The target is the plasmid stabilization protein from Methylocystis.

Target sequence: MTRKVAFSNATLRDLDEIFEYLAEQSQDLARARRLLDSILDHLEKIASFSTMFGRPRDELALGLRGFAYKKYVIYLRYEGKSLLVVNILHARRDAQALFGPEGGPSP

Starting nanobody, numbered sequentially along its chain: QVQLQESGGGLVQAGGSLRLSCAASGSVINRSIVGWYRQAPGKQRELVAHSNRRGKTYYADSVKGRFTISRDNAKNTVYLQMNSLKPEDTAVYYCNALKLNPESSRGDYWGQGTQVTVSS

Predicted structure:
Amino acid sequence: MTRKVAFSNATLRDLDEIFEYLAEQSQDLARARRLLDSILDHLEKIASFSTMFGRPRDELALGLRGFAYKKYVIYLRYEGKSLLVVNILHARRDAQALFGPEGGPSP
Amino acid sequence: QVQLQESGGGLVQAGGSLRLSCAASGSVINRSIVGWYRQAPGKQRELVAHSNRRGKTYYADSVKGRFTISRDNAKNTVYLQMNSLKPEDTAVYYCNALKLNPESSRGDYWGQGTQVTVSS
């Protein structure tokens, strides 16, 4: 059964930030767009399988799963016919600061 | 059956200006990632201008300061204002809209292209 990829608003912001960082740091707009496309293509591929991908990360949030893709960890939750992408973060970020009980941006 | 259609291309002298338009047949420009690509003969397609979902813009170094991407959500249209044109800008220009939704699969829409020729 193929699931549909759904994006949280946080993930949409994450994708914008990923593009922005690479476009600004590499001065290679095409490379930044190719990374965006590759992430989206990979998510569609994962959603096409019946098995659940990623390692359980319930310690971060109930039902959360994560898997590495390139320099990022993709956080997702399986919700019926949808694969909800919750966040896409650089692998070196502290995920506990984001998903903790008082998670949210620091002032 | 959403379609993107570019217009406004043509022949222009170096130093001149052109404004390209990209009209969508459906409501796919609002809150989409939009971009302009170009492809010169014998070269790979190159992204020259990108606008994220919130309207922040990014440009390839080769066009920065000369090209401006914009959109008019009410008209379902994306624009590329091209100033100080150079012969190196000669290419077919393509419009792209990438729509990401919280509850559905992405939509990735492309136009058929418009020729821009800059004579020296």

All structures and binding outcomes described here are computed, and none has been measured.

The first candidate is Ile33Phe + Leu100Tyr + Pro102Ile. The binder's Leu100, in CDR3, rests against target Phe7, Leu12 and Leu40, while Ile33 (CDR1) and Pro102 (CDR3) make only glancing contacts. It is predicted to bind far more weakly than the starting design, which remains the running best. Tyr100 also reaches target Leu15 and Phe33 meets Asp16 and Leu36, but binder Lys56 loses its salt bridge to target Glu20. The added bulk may disturb the fit.

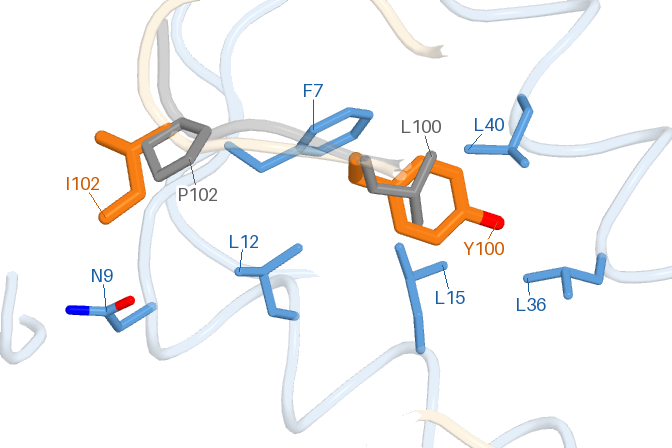
Leu100Tyr and Pro102Ile near target Phe7, Leu12 and Leu40, with old side chains gray, new ones orange and target residues blue. Here and below, any dashes link polar atoms that lie close in one sampled model; the text goes by what most predictions agree on, which may be fewer bonds.

In His50Arg + Ser104Gly, the CDR2 histidine lies against target Phe19 and Leu29, and the CDR3 serine grazes Val5. The calculation strongly disfavors the pair. No reliable pose emerges, though a charge may suit that hydrophobic patch poorly.

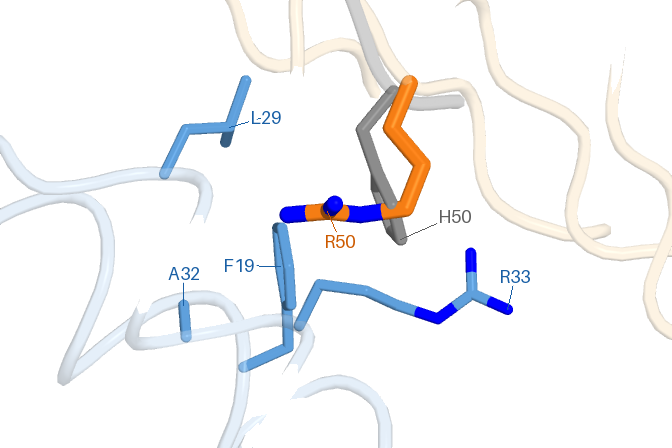
His50Arg laid onto the earlier pose, near target Phe19, Leu29 and Arg33.

His50Arg + Leu98Phe + Asn101Tyr replaces the same histidine and two CDR3 residues: Leu98 skims the target helix from Arg33 to Leu40, and Asn101 skims Ala6 and Phe7. Predicted binding is much weaker. The pose shifts, Arg50 pairs with target Glu20, Phe98 meets Phe19 and Arg33, and framework Tyr37 loses its hydrogen bond to target Arg33. The new contacts apparently cannot make up for the displacement.

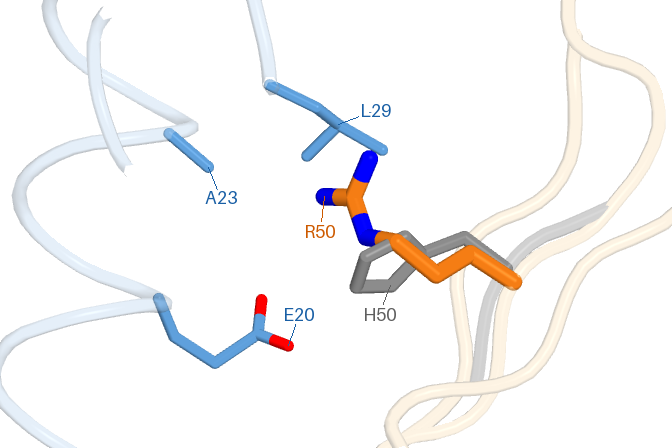
His50Arg near target Glu20 and Leu29, with the old binder laid onto the new pose.

Lys56Asn + Leu98Gly replaces the CDR2 lysine that pairs with target Glu20, along with the lightly engaged Leu98. This candidate is heavily disfavored by the calculation. Its placement is uncertain, so lost charge and a looser CDR3 are only possible explanations.

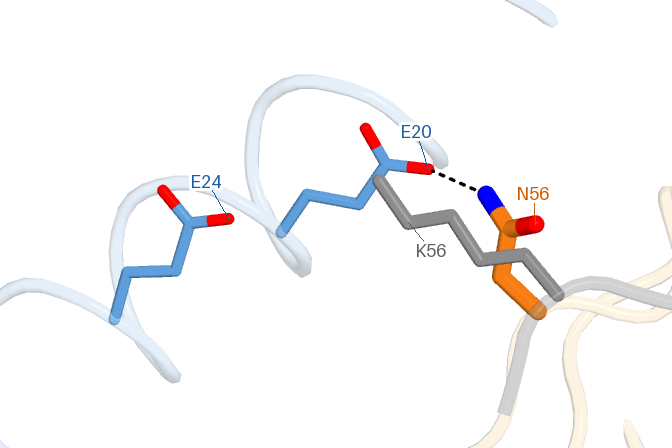
Lys56Asn with target Glu20 and Glu24.

Next comes Asn52Glu + Tyr58Ser + Ser104Leu. In CDR2, Tyr58 covers target Phe19, Glu20, Ala23 and Leu29, and Asn52 brushes Asp16; Ser104 sits by target Val5. The candidate is predicted to bind far more weakly. Ser58 retains only the Leu29 contact, and Glu52 lies close to target Asp16 and Glu20, so lost packing and repulsion probably both contribute.

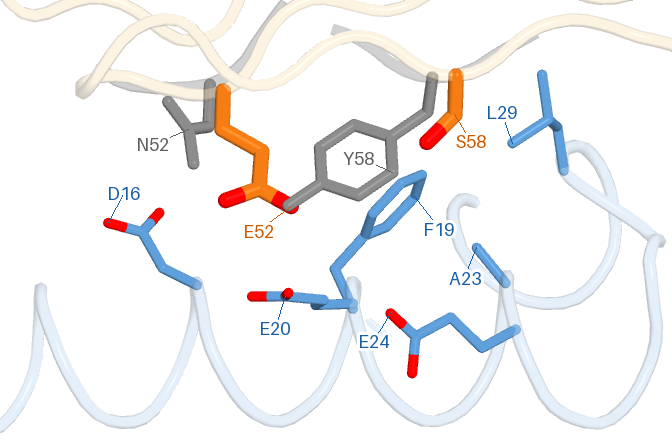
Tyr58Ser and Asn52Glu near target Asp16, Phe19, Glu20 and Leu29.

Tyr58Val exchanges only that ring over target Phe19 and Glu20. The calculation disfavors it by a wide margin. Valine reaches target Ala23 and Leu29 but neither Phe19 nor Glu20, suggesting that this surface needs a broad side chain.

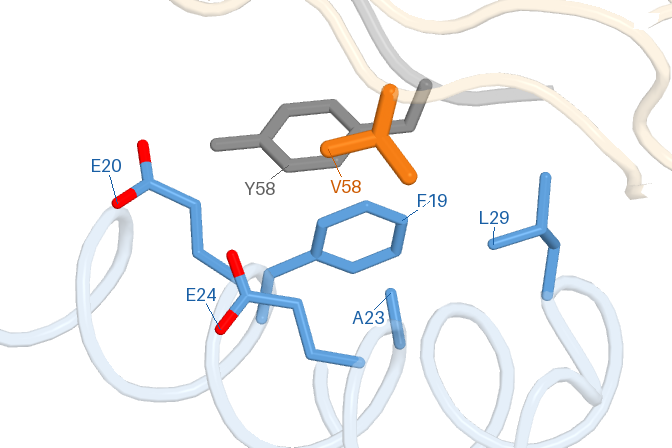
Tyr58Val beside target Phe19, Glu20, Ala23 and Leu29.

Arg106Leu replaces a CDR3 arginine that leans on target Leu40 and forms a salt bridge with Asp41. Predicted binding is essentially unchanged, and the replacement is not kept. Leu106 contacts target Leu40 and Glu44, and binder Leu98 settles onto Leu40, so packing may offset the lost salt bridge.

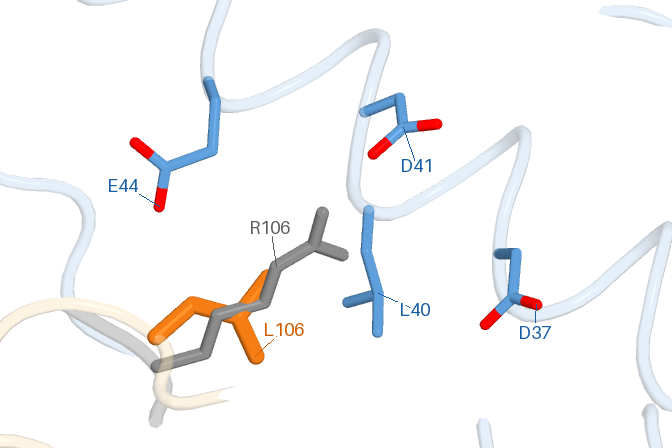
Arg106Leu beside target Leu40, Asp41 and Glu44.

Tyr58Phe removes the hydroxyl from the ring spanning target Phe19, Glu20, Ala23 and Leu29. The calculation shows no real preference, and the running best stands. Phenylalanine keeps those contacts and adds target Glu24, which suggests that the ring matters more than its hydroxyl.

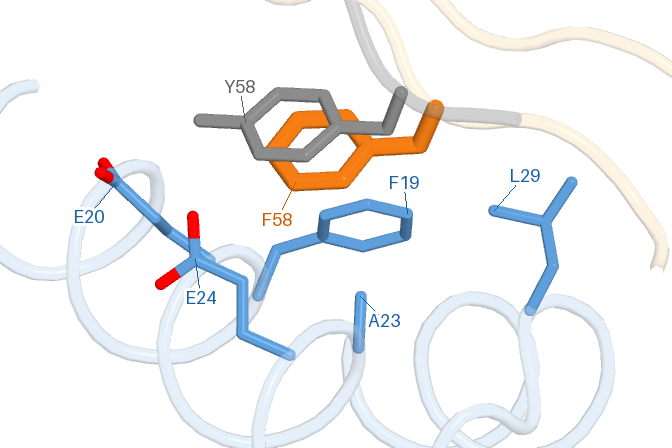
Tyr58Phe beside target Phe19, Glu20, Glu24 and Leu29.

Arg54Ser + Tyr59Ile + Leu100Phe alters CDR2's Arg54, paired with target Asp16, and Tyr59, at the edge of target Leu29, plus Leu100 in its hydrophobic patch. It is predicted to bind more weakly. Phe100 adds target Leu15, but the salt bridge is gone and binder His50 leaves Leu29. Those losses may outweigh the gain.

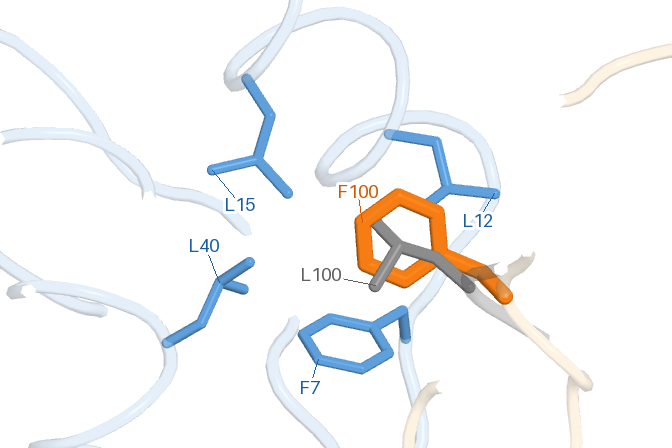
Leu100Phe among target Phe7, Leu12, Leu15 and Leu40.

His50Tyr + Asn101Phe + Ser104Lys changes the histidine on target Phe19 and Leu29 and two residues skirting the Val5 to Phe7 strand. The combination is disfavored by the calculation. Tyr50 holds Phe19 but not Leu29, a loss that the other two, still peripheral, seem not to repay.

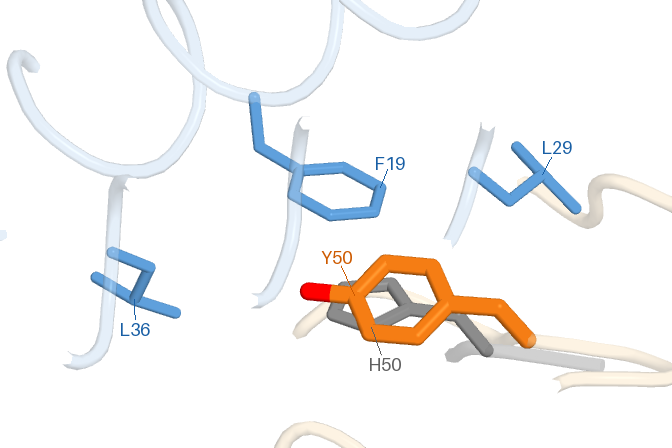
His50Tyr near target Phe19, Leu29 and Leu36.

Asn96Phe replaces a hydrogen-bond partner of target Arg33 at the base of CDR3. Much weaker binding is predicted. The ring lies on target Leu29 instead, and binder Tyr37 also loses its bond to Arg33, so the replacement probably dismantles a small polar network.

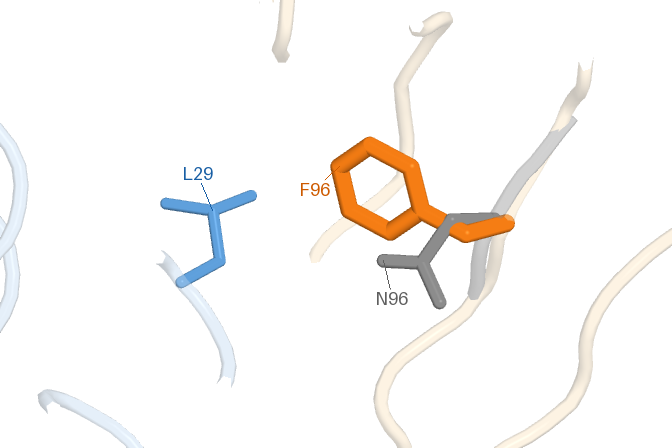
Asn96Phe near target Leu29, with the old binder laid onto the new pose.

Asn52Tyr + Arg54Tyr changes two neighbors of target Asp16, the first in light contact and the second in a salt bridge. The calculation strongly disfavors them. Tyr52 meets target Phe19 and Glu20, and Tyr54 hydrogen-bonds to Glu20, but the salt bridge disappears and binder Leu47, His50 and Tyr58 each lose packing. The rings may crowd out established contacts.

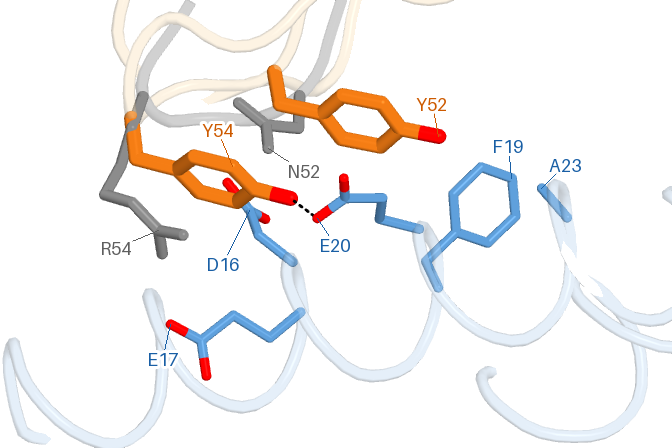
Arg54Tyr and Asn52Tyr near target Asp16, Phe19 and Glu20, with the old binder laid onto the new pose.

In Tyr59Phe + Asn96Val, the tyrosine grazes target Leu29 and the asparagine bonds to Arg33. This candidate is predicted to bind far more weakly. There is no dependable pose to read, but valine's side chain, like phenylalanine's, cannot supply that hydrogen bond, which may be the cause.

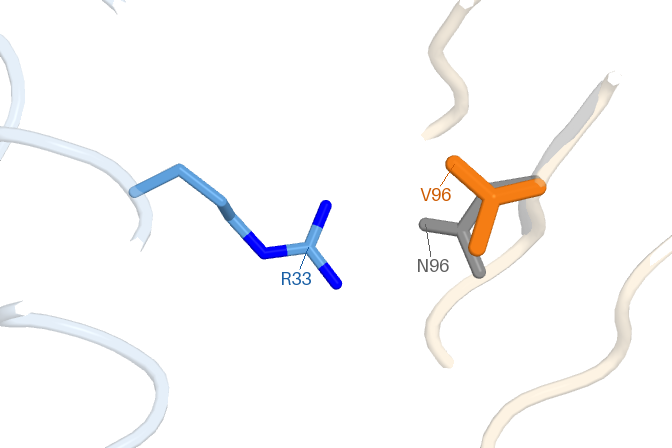
Asn96Val laid onto the earlier pose, beside target Arg33.

Tyr58Phe + Pro102Tyr + Ser104Gly combines the ring on target Phe19 with two CDR3 positions that skim the Val5 to Phe7 strand. It is predicted to bind more tightly and becomes the running best. Tyr102 now lies against target Phe7, Ser8, Leu84 and Pro107, and binder Leu98 engages target Leu40. Since Tyr58Phe alone is neutral, the gain probably comes from CDR3, although the new ring and glycine's flexibility cannot be separated.

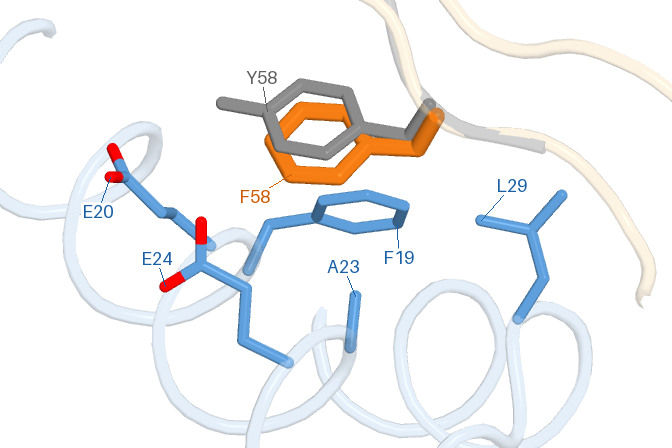
Tyr58Phe with target Phe19, Glu20, Ala23 and Leu29.

Arg53Ser shortens a CDR2 side chain resting on target Leu12. The calculation favors it, and it is carried forward. Ser53 hydrogen-bonds to target Asp16 through both its backbone and its hydroxyl, so a small polar residue seems to let the loop fit around the carboxylate.

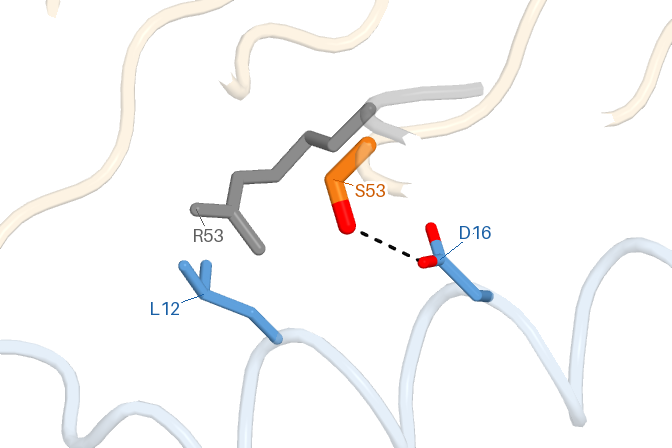
Arg53Ser beside target Leu12 and Asp16.

Arg106Glu + Asp108Tyr changes two CDR3 charges. Arg106 now pairs with target Asp37 and Asp41, while Asp108 pairs with target Arg33 and sits near Asp37. Predicted binding is far weaker than for the running best. Glu106 has no stable contact, Tyr108 hydrogen-bonds to Asp37, and binder Leu100 leaves target Leu40. The salt bridges are gone, and this acidic stretch of helix likely repels glutamate.

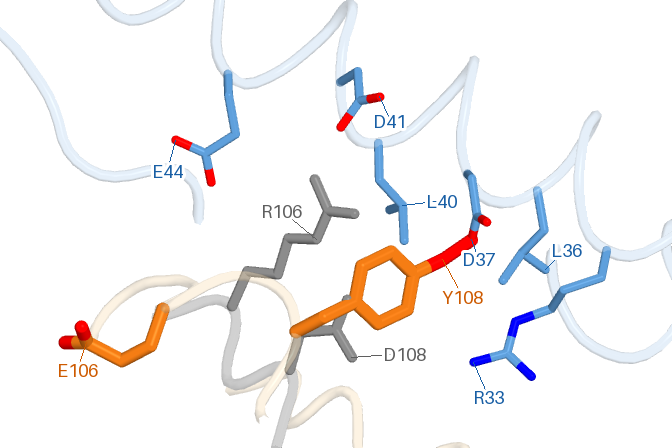
Asp108Tyr and Arg106Glu near target Arg33, Asp37 and Asp41.

Tyr59Met + Leu100Trp replaces the tyrosine bordering target Leu29 and the leucine among Phe7, Leu12 and Leu40. The pair is disfavored by the calculation. Trp100 reaches target Leu15, Leu36 and Asp16 in a shifted pose, while binder Tyr37 and the Ser53 backbone lose their hydrogen bonds. Tryptophan may be too large to sit as leucine does.

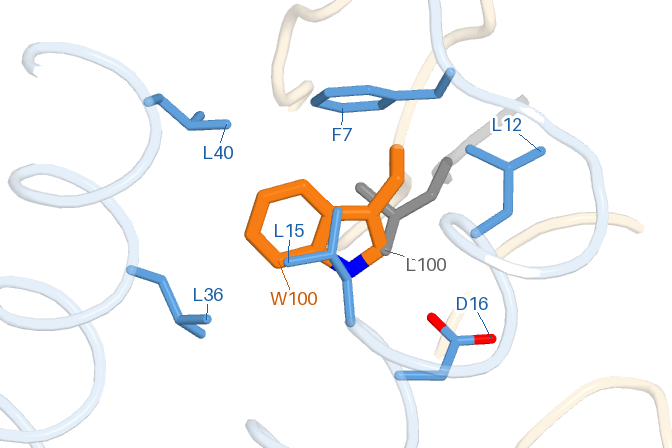
Leu100Trp near target Leu15, Asp16, Leu36 and Leu40, with the old binder laid onto the new pose.

In Asn101Ser + Ser105Gly, Asn101 by now shares a backbone hydrogen bond with target Phe7, and Ser105 brushes Val5 and Phe7. Tighter binding is predicted, making this the running best. Ser101 keeps the backbone bond, binder Ser53 gains contact with target Leu12, and Tyr102 leaves target Ser8. These small differences do not clearly explain the gain.

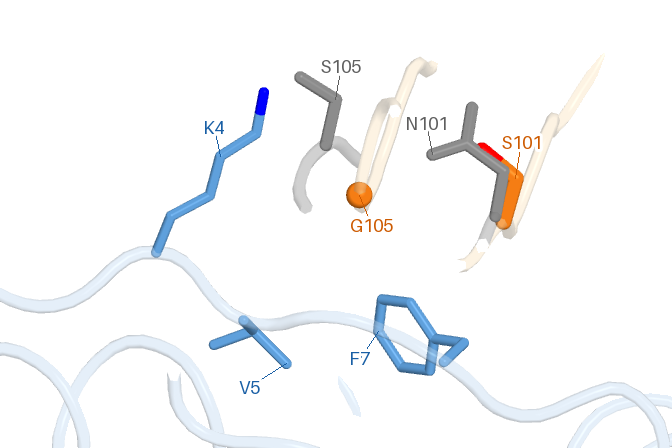
Asn101Ser and Ser105Gly beside target Lys4, Val5 and Phe7.

Gly105Tyr + Arg106Met replaces the new glycine, lightly touching the target strand, and the arginine on target Leu40 and Asp41. The candidate is predicted to bind more weakly. Met106 contacts target Phe7, Leu40 and Glu44 with no salt bridge, and Tyr105 only grazes Val5. Leucine's earlier neutrality at 106 hints that losing glycine matters, but neither replacement is tested alone.

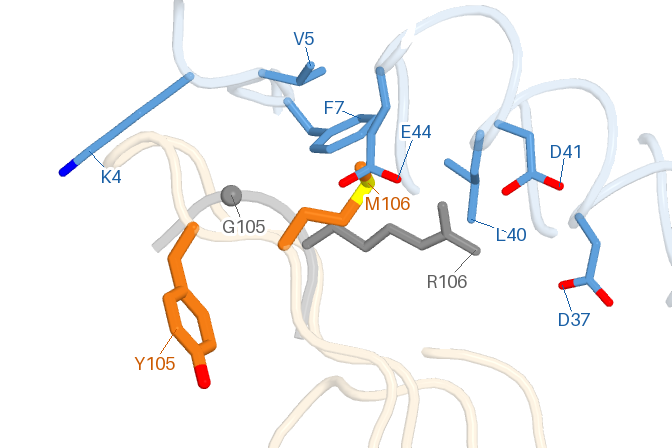
Arg106Met and Gly105Tyr near target Val5, Phe7, Leu40 and Asp41.

The best design overall carries Arg53Ser + Tyr58Phe + Asn101Ser + Pro102Tyr + Ser104Gly + Ser105Gly. It is predicted to bind far more tightly than the starting nanobody, with a confidently modelled interface.

Final sequence: QVQLQESGGGLVQAGGSLRLSCAASGSVINRSIVGWYRQAPGKQRELVAHSNSRGKTFYADSVKGRFTISRDNAKNTVYLQMNSLKPEDTAVYYCNALKLSYEGGRGDYWGQGTQVTVSS

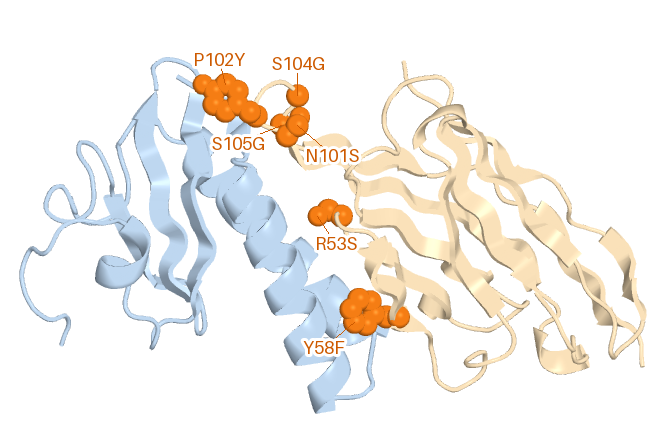
The final complex, with the target pale blue, the binder pale orange and side chains that differ from the start as orange spheres.

The predictions favor a binder that covers two hydrophobic patches with side chains of fitting size. Around target Phe19 and Leu29, that means an aromatic ring at binder position 58, supported by His50 and Leu47. At target Phe7, Leu12 and Leu40, it means Leu100, with Leu98 alongside. CDR3 is favored with Tyr102 against target Leu84 and small residues at 101, 104 and 105, in a loop whose backbone hydrogen-bonds to target Phe7.

The favored polar contacts place binder Ser53 on target Asp16, Lys56 on target Glu20 and Glu24, and Tyr37, Asn96 and Asp108 around target Arg33. Binder Arg106 pairs with target Asp41, though leucine serves about as well in the starting design.

The calculations argue against a small residue at binder position 58 or a hydrophobic one at 96. On the less certain evidence of combined replacements, they also disfavor arginine at 50, aromatic rings at 100, and acids at 52 or 106, where they would face the target's own carboxylates.